The binder covered a patch of an archaeal medium-chain acyl-CoA ligase made of a helical face, neighbouring loops and short stretches of strand. Exposed aromatic side chains lay there among many acidic ones.

Target sequence: MPDGRIRILDRVDDTIKSGGEWIPSSILESIIVDTTTVANAAVLGKPDDEWGEGPVAAVTPVDDTFEKESVYDQLTKAVEKGQINDWWIPDEIFTLDELPLTSTSKIQKETLRERLDLKHS

Starting binder, a 92-residue minibinder: NNFDDEEFTEEEVYEMLRIIMSDPEMKELLDLIVEAARNGKHELYWRSAKRLFRRFRRLNIDASHILGSSPLQIKRRFFKIIKQIVELIISQ

All structures and effects on binding described here were computed, and none was measured in an experiment.

The binder's third helix ran from target E69, Y72 and D73, past I89 and D91, to E50 and W51. Its fourth helix lay against target W87. Each variant was made from the current lead, initially the starting design, and compared with it.

## Variant 1

E43->N + R54->H ranked far worse. In the third helix, binder E43 had rested on target Y72 and made a backbone hydrogen bond to E69, while binder R54 formed salt bridges with target D48 and D91. Both changes removed charge, but without a reliable pose the loss could not be traced to either.

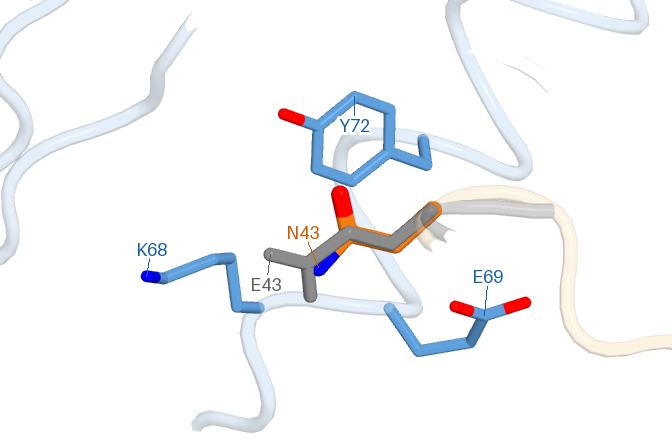
E43->N, laid onto the earlier pose, near target K68, E69 and Y72, with the old side chain gray, the new one orange and target residues blue. These views use one predicted model apiece and draw its polar contacts as dashes; some don't hold up in repeat predictions, and the text doesn't count them.

## Variant 2

With E43->D + P71->M, predicted binding was reduced. Aspartate kept the charge at binder position 43 but shortened its reach. Binder P71, in the fourth helix, had only grazed target W51. The placement of this variant was too uncertain to reveal new contacts.

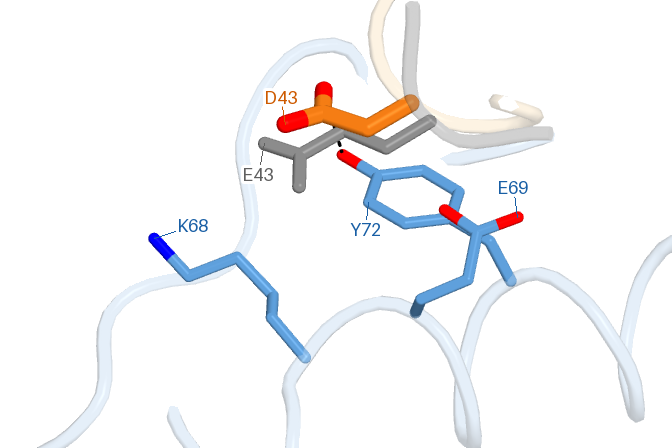
E43->D beside target K68, E69 and Y72.

## Variant 3

H42->Y + R47->K + F53->Q left predicted binding essentially unchanged. Like histidine, binder Y42 lay against target Y72, D73 and T76 and hydrogen-bonded to D73. Binder K47 reached the target only faintly, and Q53 took over the phenylalanine's contact with target W51. Similar contacts fitted the similar result.

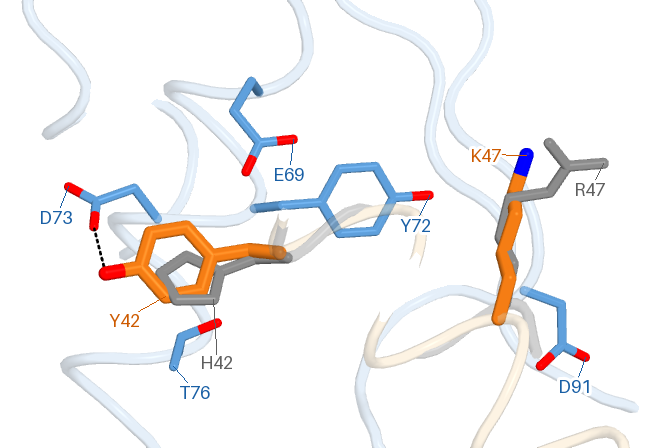
H42->Y and R47->K with target E69, Y72, D73, T76 and D91.

## Variant 4

K41->D + H42->L + E43->S was expected to be a much weaker binder. Binder K41, in the loop before the third helix, had brushed target E69, so an aspartate there may have been repelled. Both following residues had packed against target Y72. No dependable pose emerged to separate these effects.

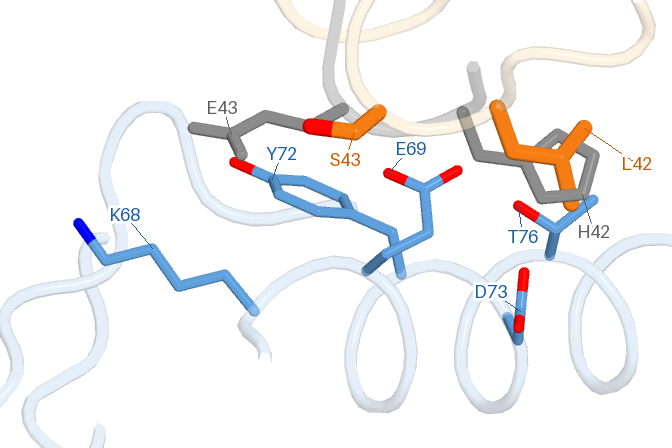
H42->L and E43->S near target K68, E69, Y72, D73 and T76.

## Variant 5

H42->L alone improved predicted binding and became the current lead. Leucine gave up the hydrogen bond to target D73 but kept the backbone bond to E69 and the packing on Y72 and D73. A nonpolar side chain may suit the Y72 ring, and it costs less to remove from water. In this lead, binder E43 also formed a salt bridge with target K68.

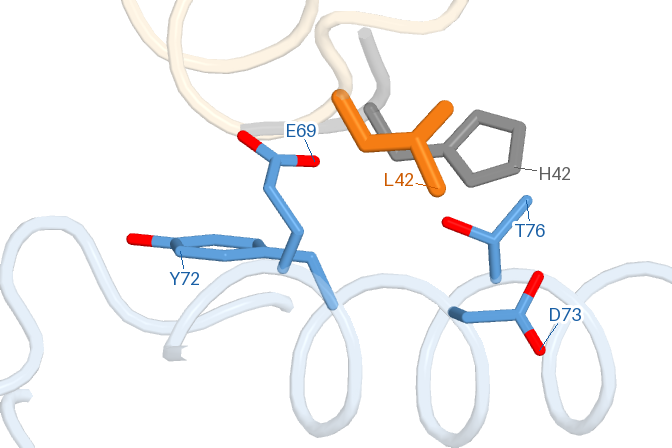
H42->L against target E69, Y72, D73 and T76.

## Variant 6

L42->H + R47->K + K50->L ranked about the same, and the lead stayed. Histidine regained its bond to target D73, while binder K47 sat near the like-charged target K68 and the E43 salt bridge disappeared. Binder L50 still touched target D91 but lost the lysine's salt bridge there and its hydrogen bonds to the W87 and I89 backbone. The contacts did not explain why these losses cost so little.

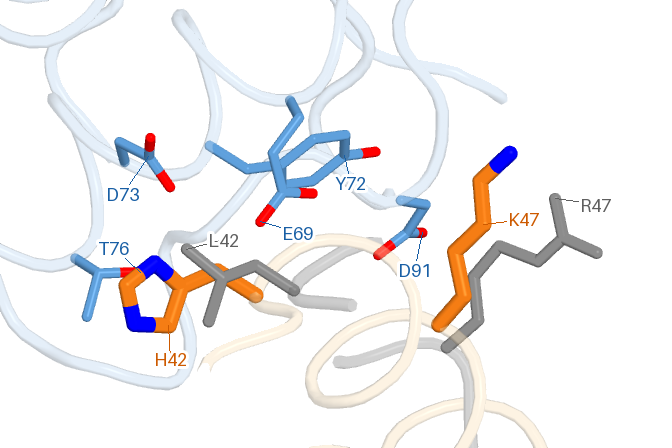
L42->H and R47->K with target E69, Y72, D73, T76 and D91.

## Variant 7

Predicted affinity fell sharply with L42->E + R57->L + K75->S. Glutamate put a negative charge at a position facing target E69 and D73, a plausible source of repulsion. Binder R57 had no persistent contact in this lead, but serine was probably too short to replace K75 against target W87 and the S18 and G19 backbone. Lacking a trustworthy pose, these explanations remained tentative.

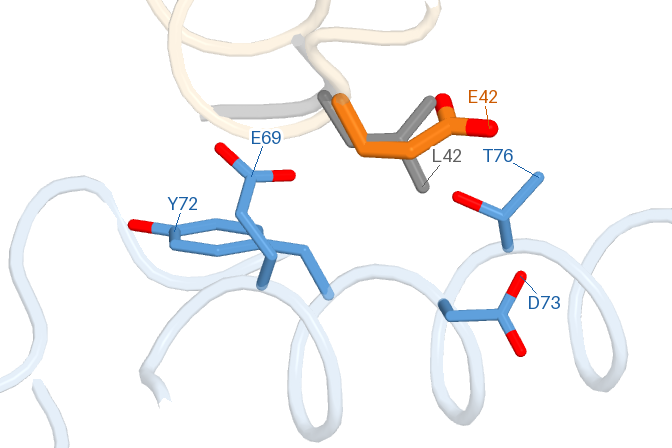
L42->E near target E69, Y72, D73 and T76.

## Variant 8

R54->K + K75->V ranked better, and both changes entered the current lead. Binder K54 preserved the salt bridge with target D48. Binder V75 lost the hydrogen bonds to target S18 and G19 but stayed against W87. A compact hydrocarbon may have suited that ring, although neither change was tested alone.

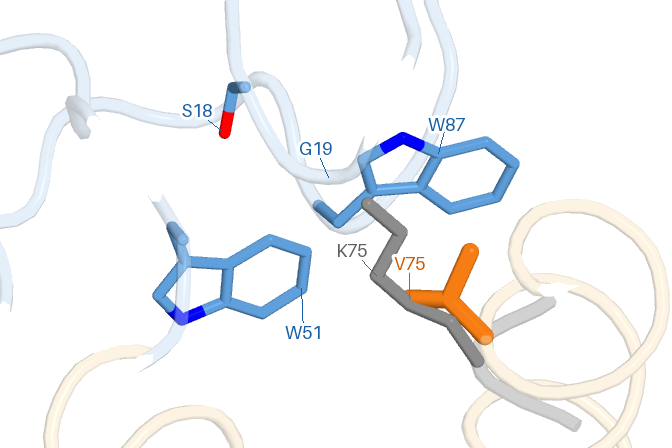
K75->V among target S18, G19, W51 and W87.

## Variant 9

With E43->S alone, the modelled interface deteriorated greatly. Serine kept the backbone bond to target E69 and the contact with Y72, and it even replaced a like-charge encounter with E69 by a hydrogen bond. However, it lost the salt bridge with target K68, suggesting that this charge pair was worth more in this lead.

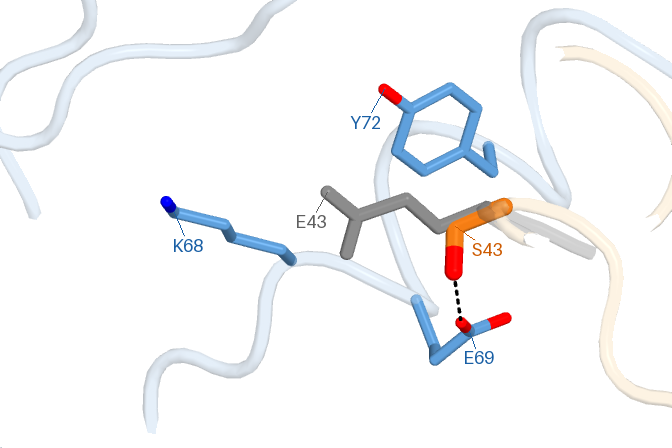
E43->S beside target K68, E69 and Y72.

## Variant 10

E43->S + V75->R also ranked far worse. Binder R75 kept the contact with target W87, reached W51 and formed a salt bridge with E21. Those additions did not make up for serine 43, which again lacked the link to target K68.

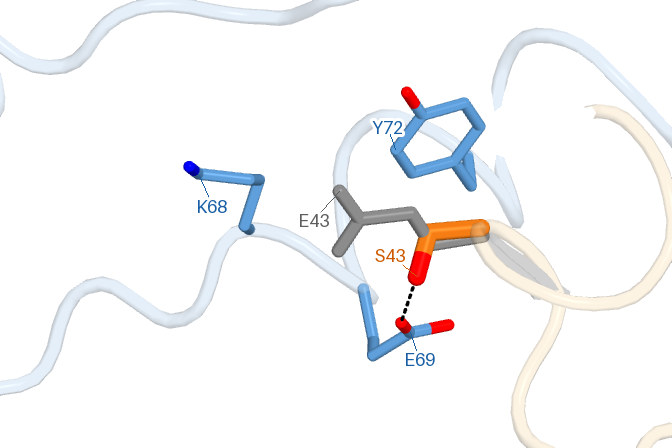
E43->S with target K68, E69 and Y72.

## Variant 11

S70->T + L72->A + V75->R lowered predicted affinity. Binder loop position 70 had no lasting target contact with either residue, and A72 lost the leucine's faint touch on target E21. Binder R75 hydrogen-bonded to target S18, paired with E21 and packed on W51 and W87. These added contacts did not account for the decline, and the other changes may have disturbed the start of the fourth helix.

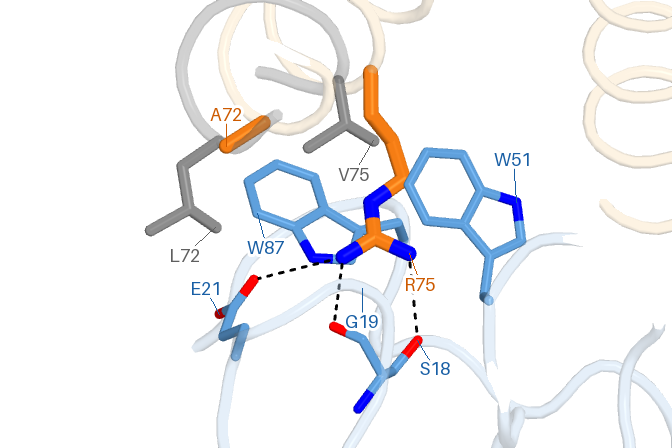
V75->R and L72->A near target S18, G19, E21, W51 and W87.

## Variant 12

V75->R + R76->A + F79->Y was expected to be a stronger binder and became the current lead. Binder R75 again engaged target S18, E21, W51 and W87. Arginine can lie along aromatic rings while its charged tip bonds to polar groups. Binder A76 still touched target W87, and Y79 kept the phenylalanine's packing on D86 and W87. Removing the neighbouring arginine may have eased crowding or repulsion, but the gain belonged to the combination.

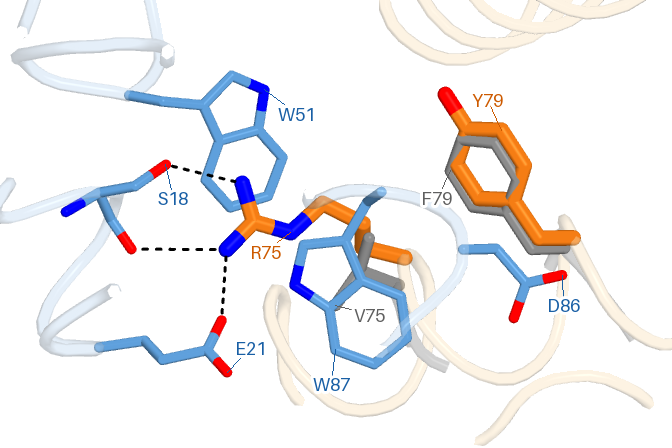
V75->R and F79->Y with target S18, E21, W51, D86 and W87.

## Variant 13

Predicted binding was about unchanged by E43->S + R47->K + F53->V, so the lead was kept. Binder S43 lost the salt bridge with target K68, K47 lost a hydrogen bond to the D91 backbone, and V53 hardly reached W51. Binder R75 also let go of target E21. Meanwhile, binder K54 paired with target D49, binder R57 met target W51, and binder W46 met target V79. These shifts may have compensated, since serine 43 had been costly in an earlier lead.

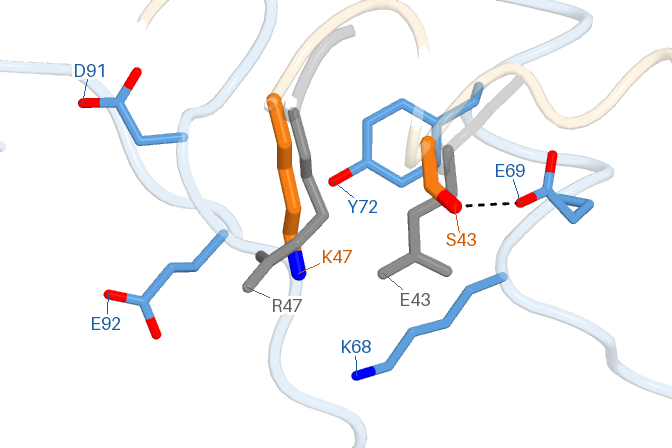
E43->S and R47->K near target K68, E69, Y72, D91 and E92.

## Variant 14

F53->Y reduced predicted binding substantially. The ring still packed on target W51, and binder L72 gained contact with target W87, but binder R57 lost its salt bridge with target E50. Glutamine had been tolerated at position 53 in a combined variant, so polarity alone seemed an unlikely cause. The hydroxyl on a rigid ring may have fitted poorly and displaced R57.

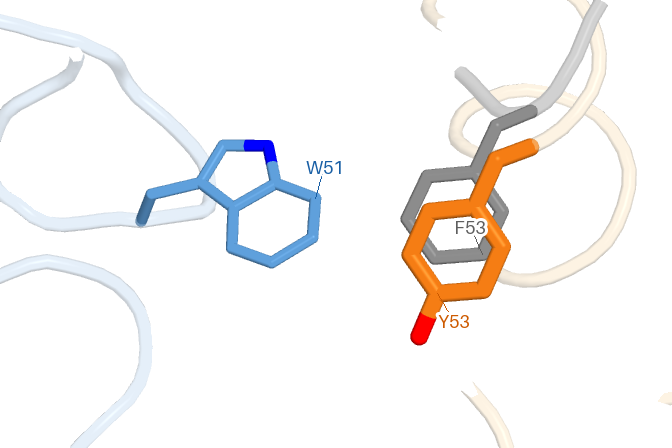
F53->Y against target W51.

## Variant 15

W46->S + R75->W + Y79->L ranked much worse. Binder W46 had spanned target Y72, D86 and I89 and hydrogen-bonded to T76, a reach that serine cannot match. Tryptophan 75 could not form the salt bridge with target E21, and leucine 79 removed a ring from beside target D86 and W87. The pose was unreliable, leaving each change's share unknown.

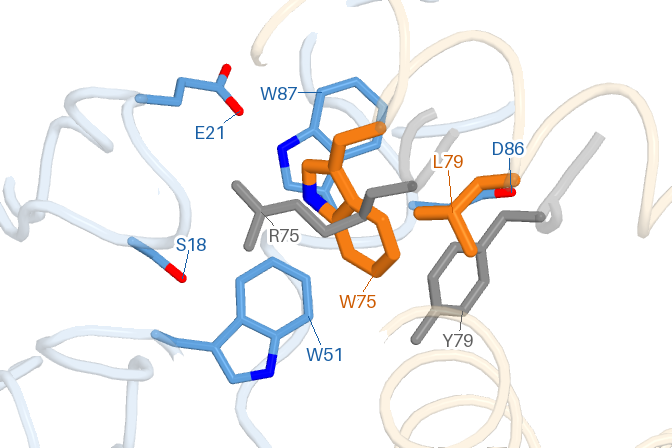
R75->W and Y79->L near target S18, E21, W51, D86 and W87.

## Variant 16

S64->L made no appreciable difference to predicted affinity and was not carried forward. This binder loop position made no sustained target contact as serine or leucine, so the added hydrocarbon apparently had no target surface to cover.

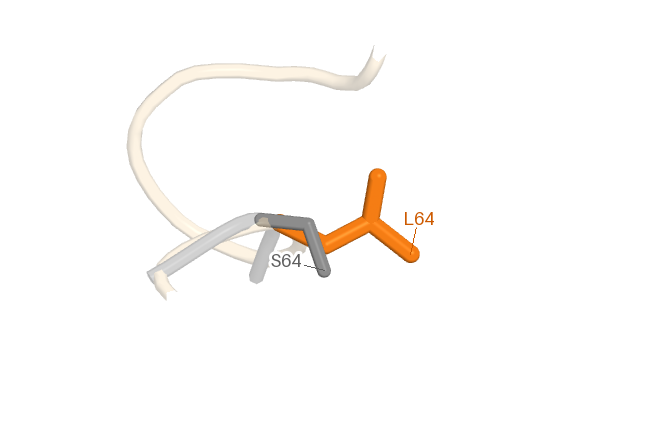
S64->L, with no target residue close enough to be drawn.

## Variant 17

The modelled interface deteriorated markedly with E43->M + R57->Q + A76->L. Binder M43 still packed on target Y72 but could not pair with K68, and Q57 lost the salt bridge with target E50, which binder R58 took up. Binder L76 stayed against target W87. Elsewhere, binder W46 lost its packing on target Y72, and binder K50 its packing on I89 and D91. Both lost charges and altered seating may have contributed.

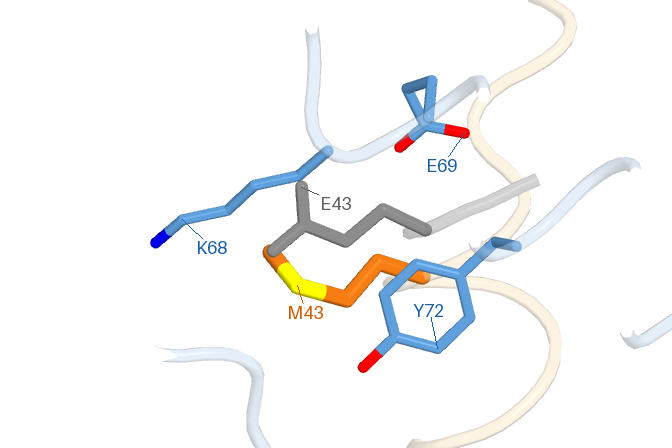
E43->M beside target K68, E69 and Y72.

## The final design

Variant 12 was the best overall. It ranked far better than the start, had a confidently predicted interface, and carried H42->L + R54->K + K75->R + R76->A + F79->Y.

Final sequence: NNFDDEEFTEEEVYEMLRIIMSDPEMKELLDLIVEAARNGKLELYWRSAKRLFKRFRRLNIDASHILGSSPLQIRARFYKIIKQIVELIISQ

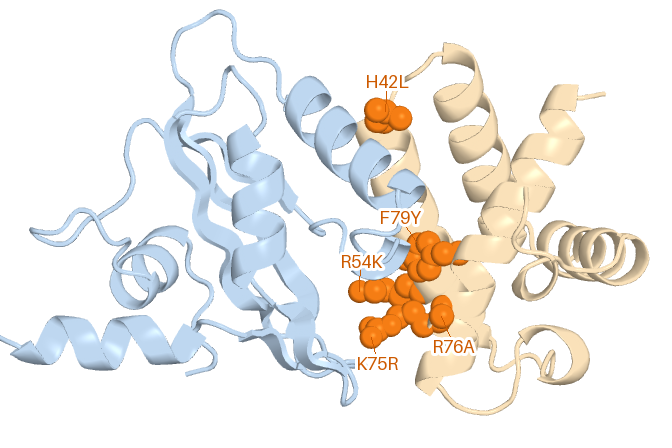
The final complex, with the target pale blue, the binder pale orange and side chains that differ from the start as orange spheres.

## What this target wants

On the binder's third helix, the predictions favored leucine at 42 against target Y72 and glutamate at 43 within reach of target K68. Binder W46 and K50 held the centre, near target I89 and D91, though neither was tested alone and leucine 50 was tolerated in one combination. Farther along, phenylalanine 53 suited target W51, and positive residues at 54 and 57 faced the acidic stretch from target D48 to E50.

On the fourth helix, the favored combination surrounded target W87 with arginine 75, a small residue at 76 and an aromatic ring at 79. The arginine also reached target S18 and E21, but it accompanied a predicted gain only alongside A76 and Y79.

The predictions argued against tyrosine at binder position 53 and, in most settings, against replacing E43. More tentatively, they disfavored acidic residues at 41 and 42, near target E69 and D73, and shrinking W46.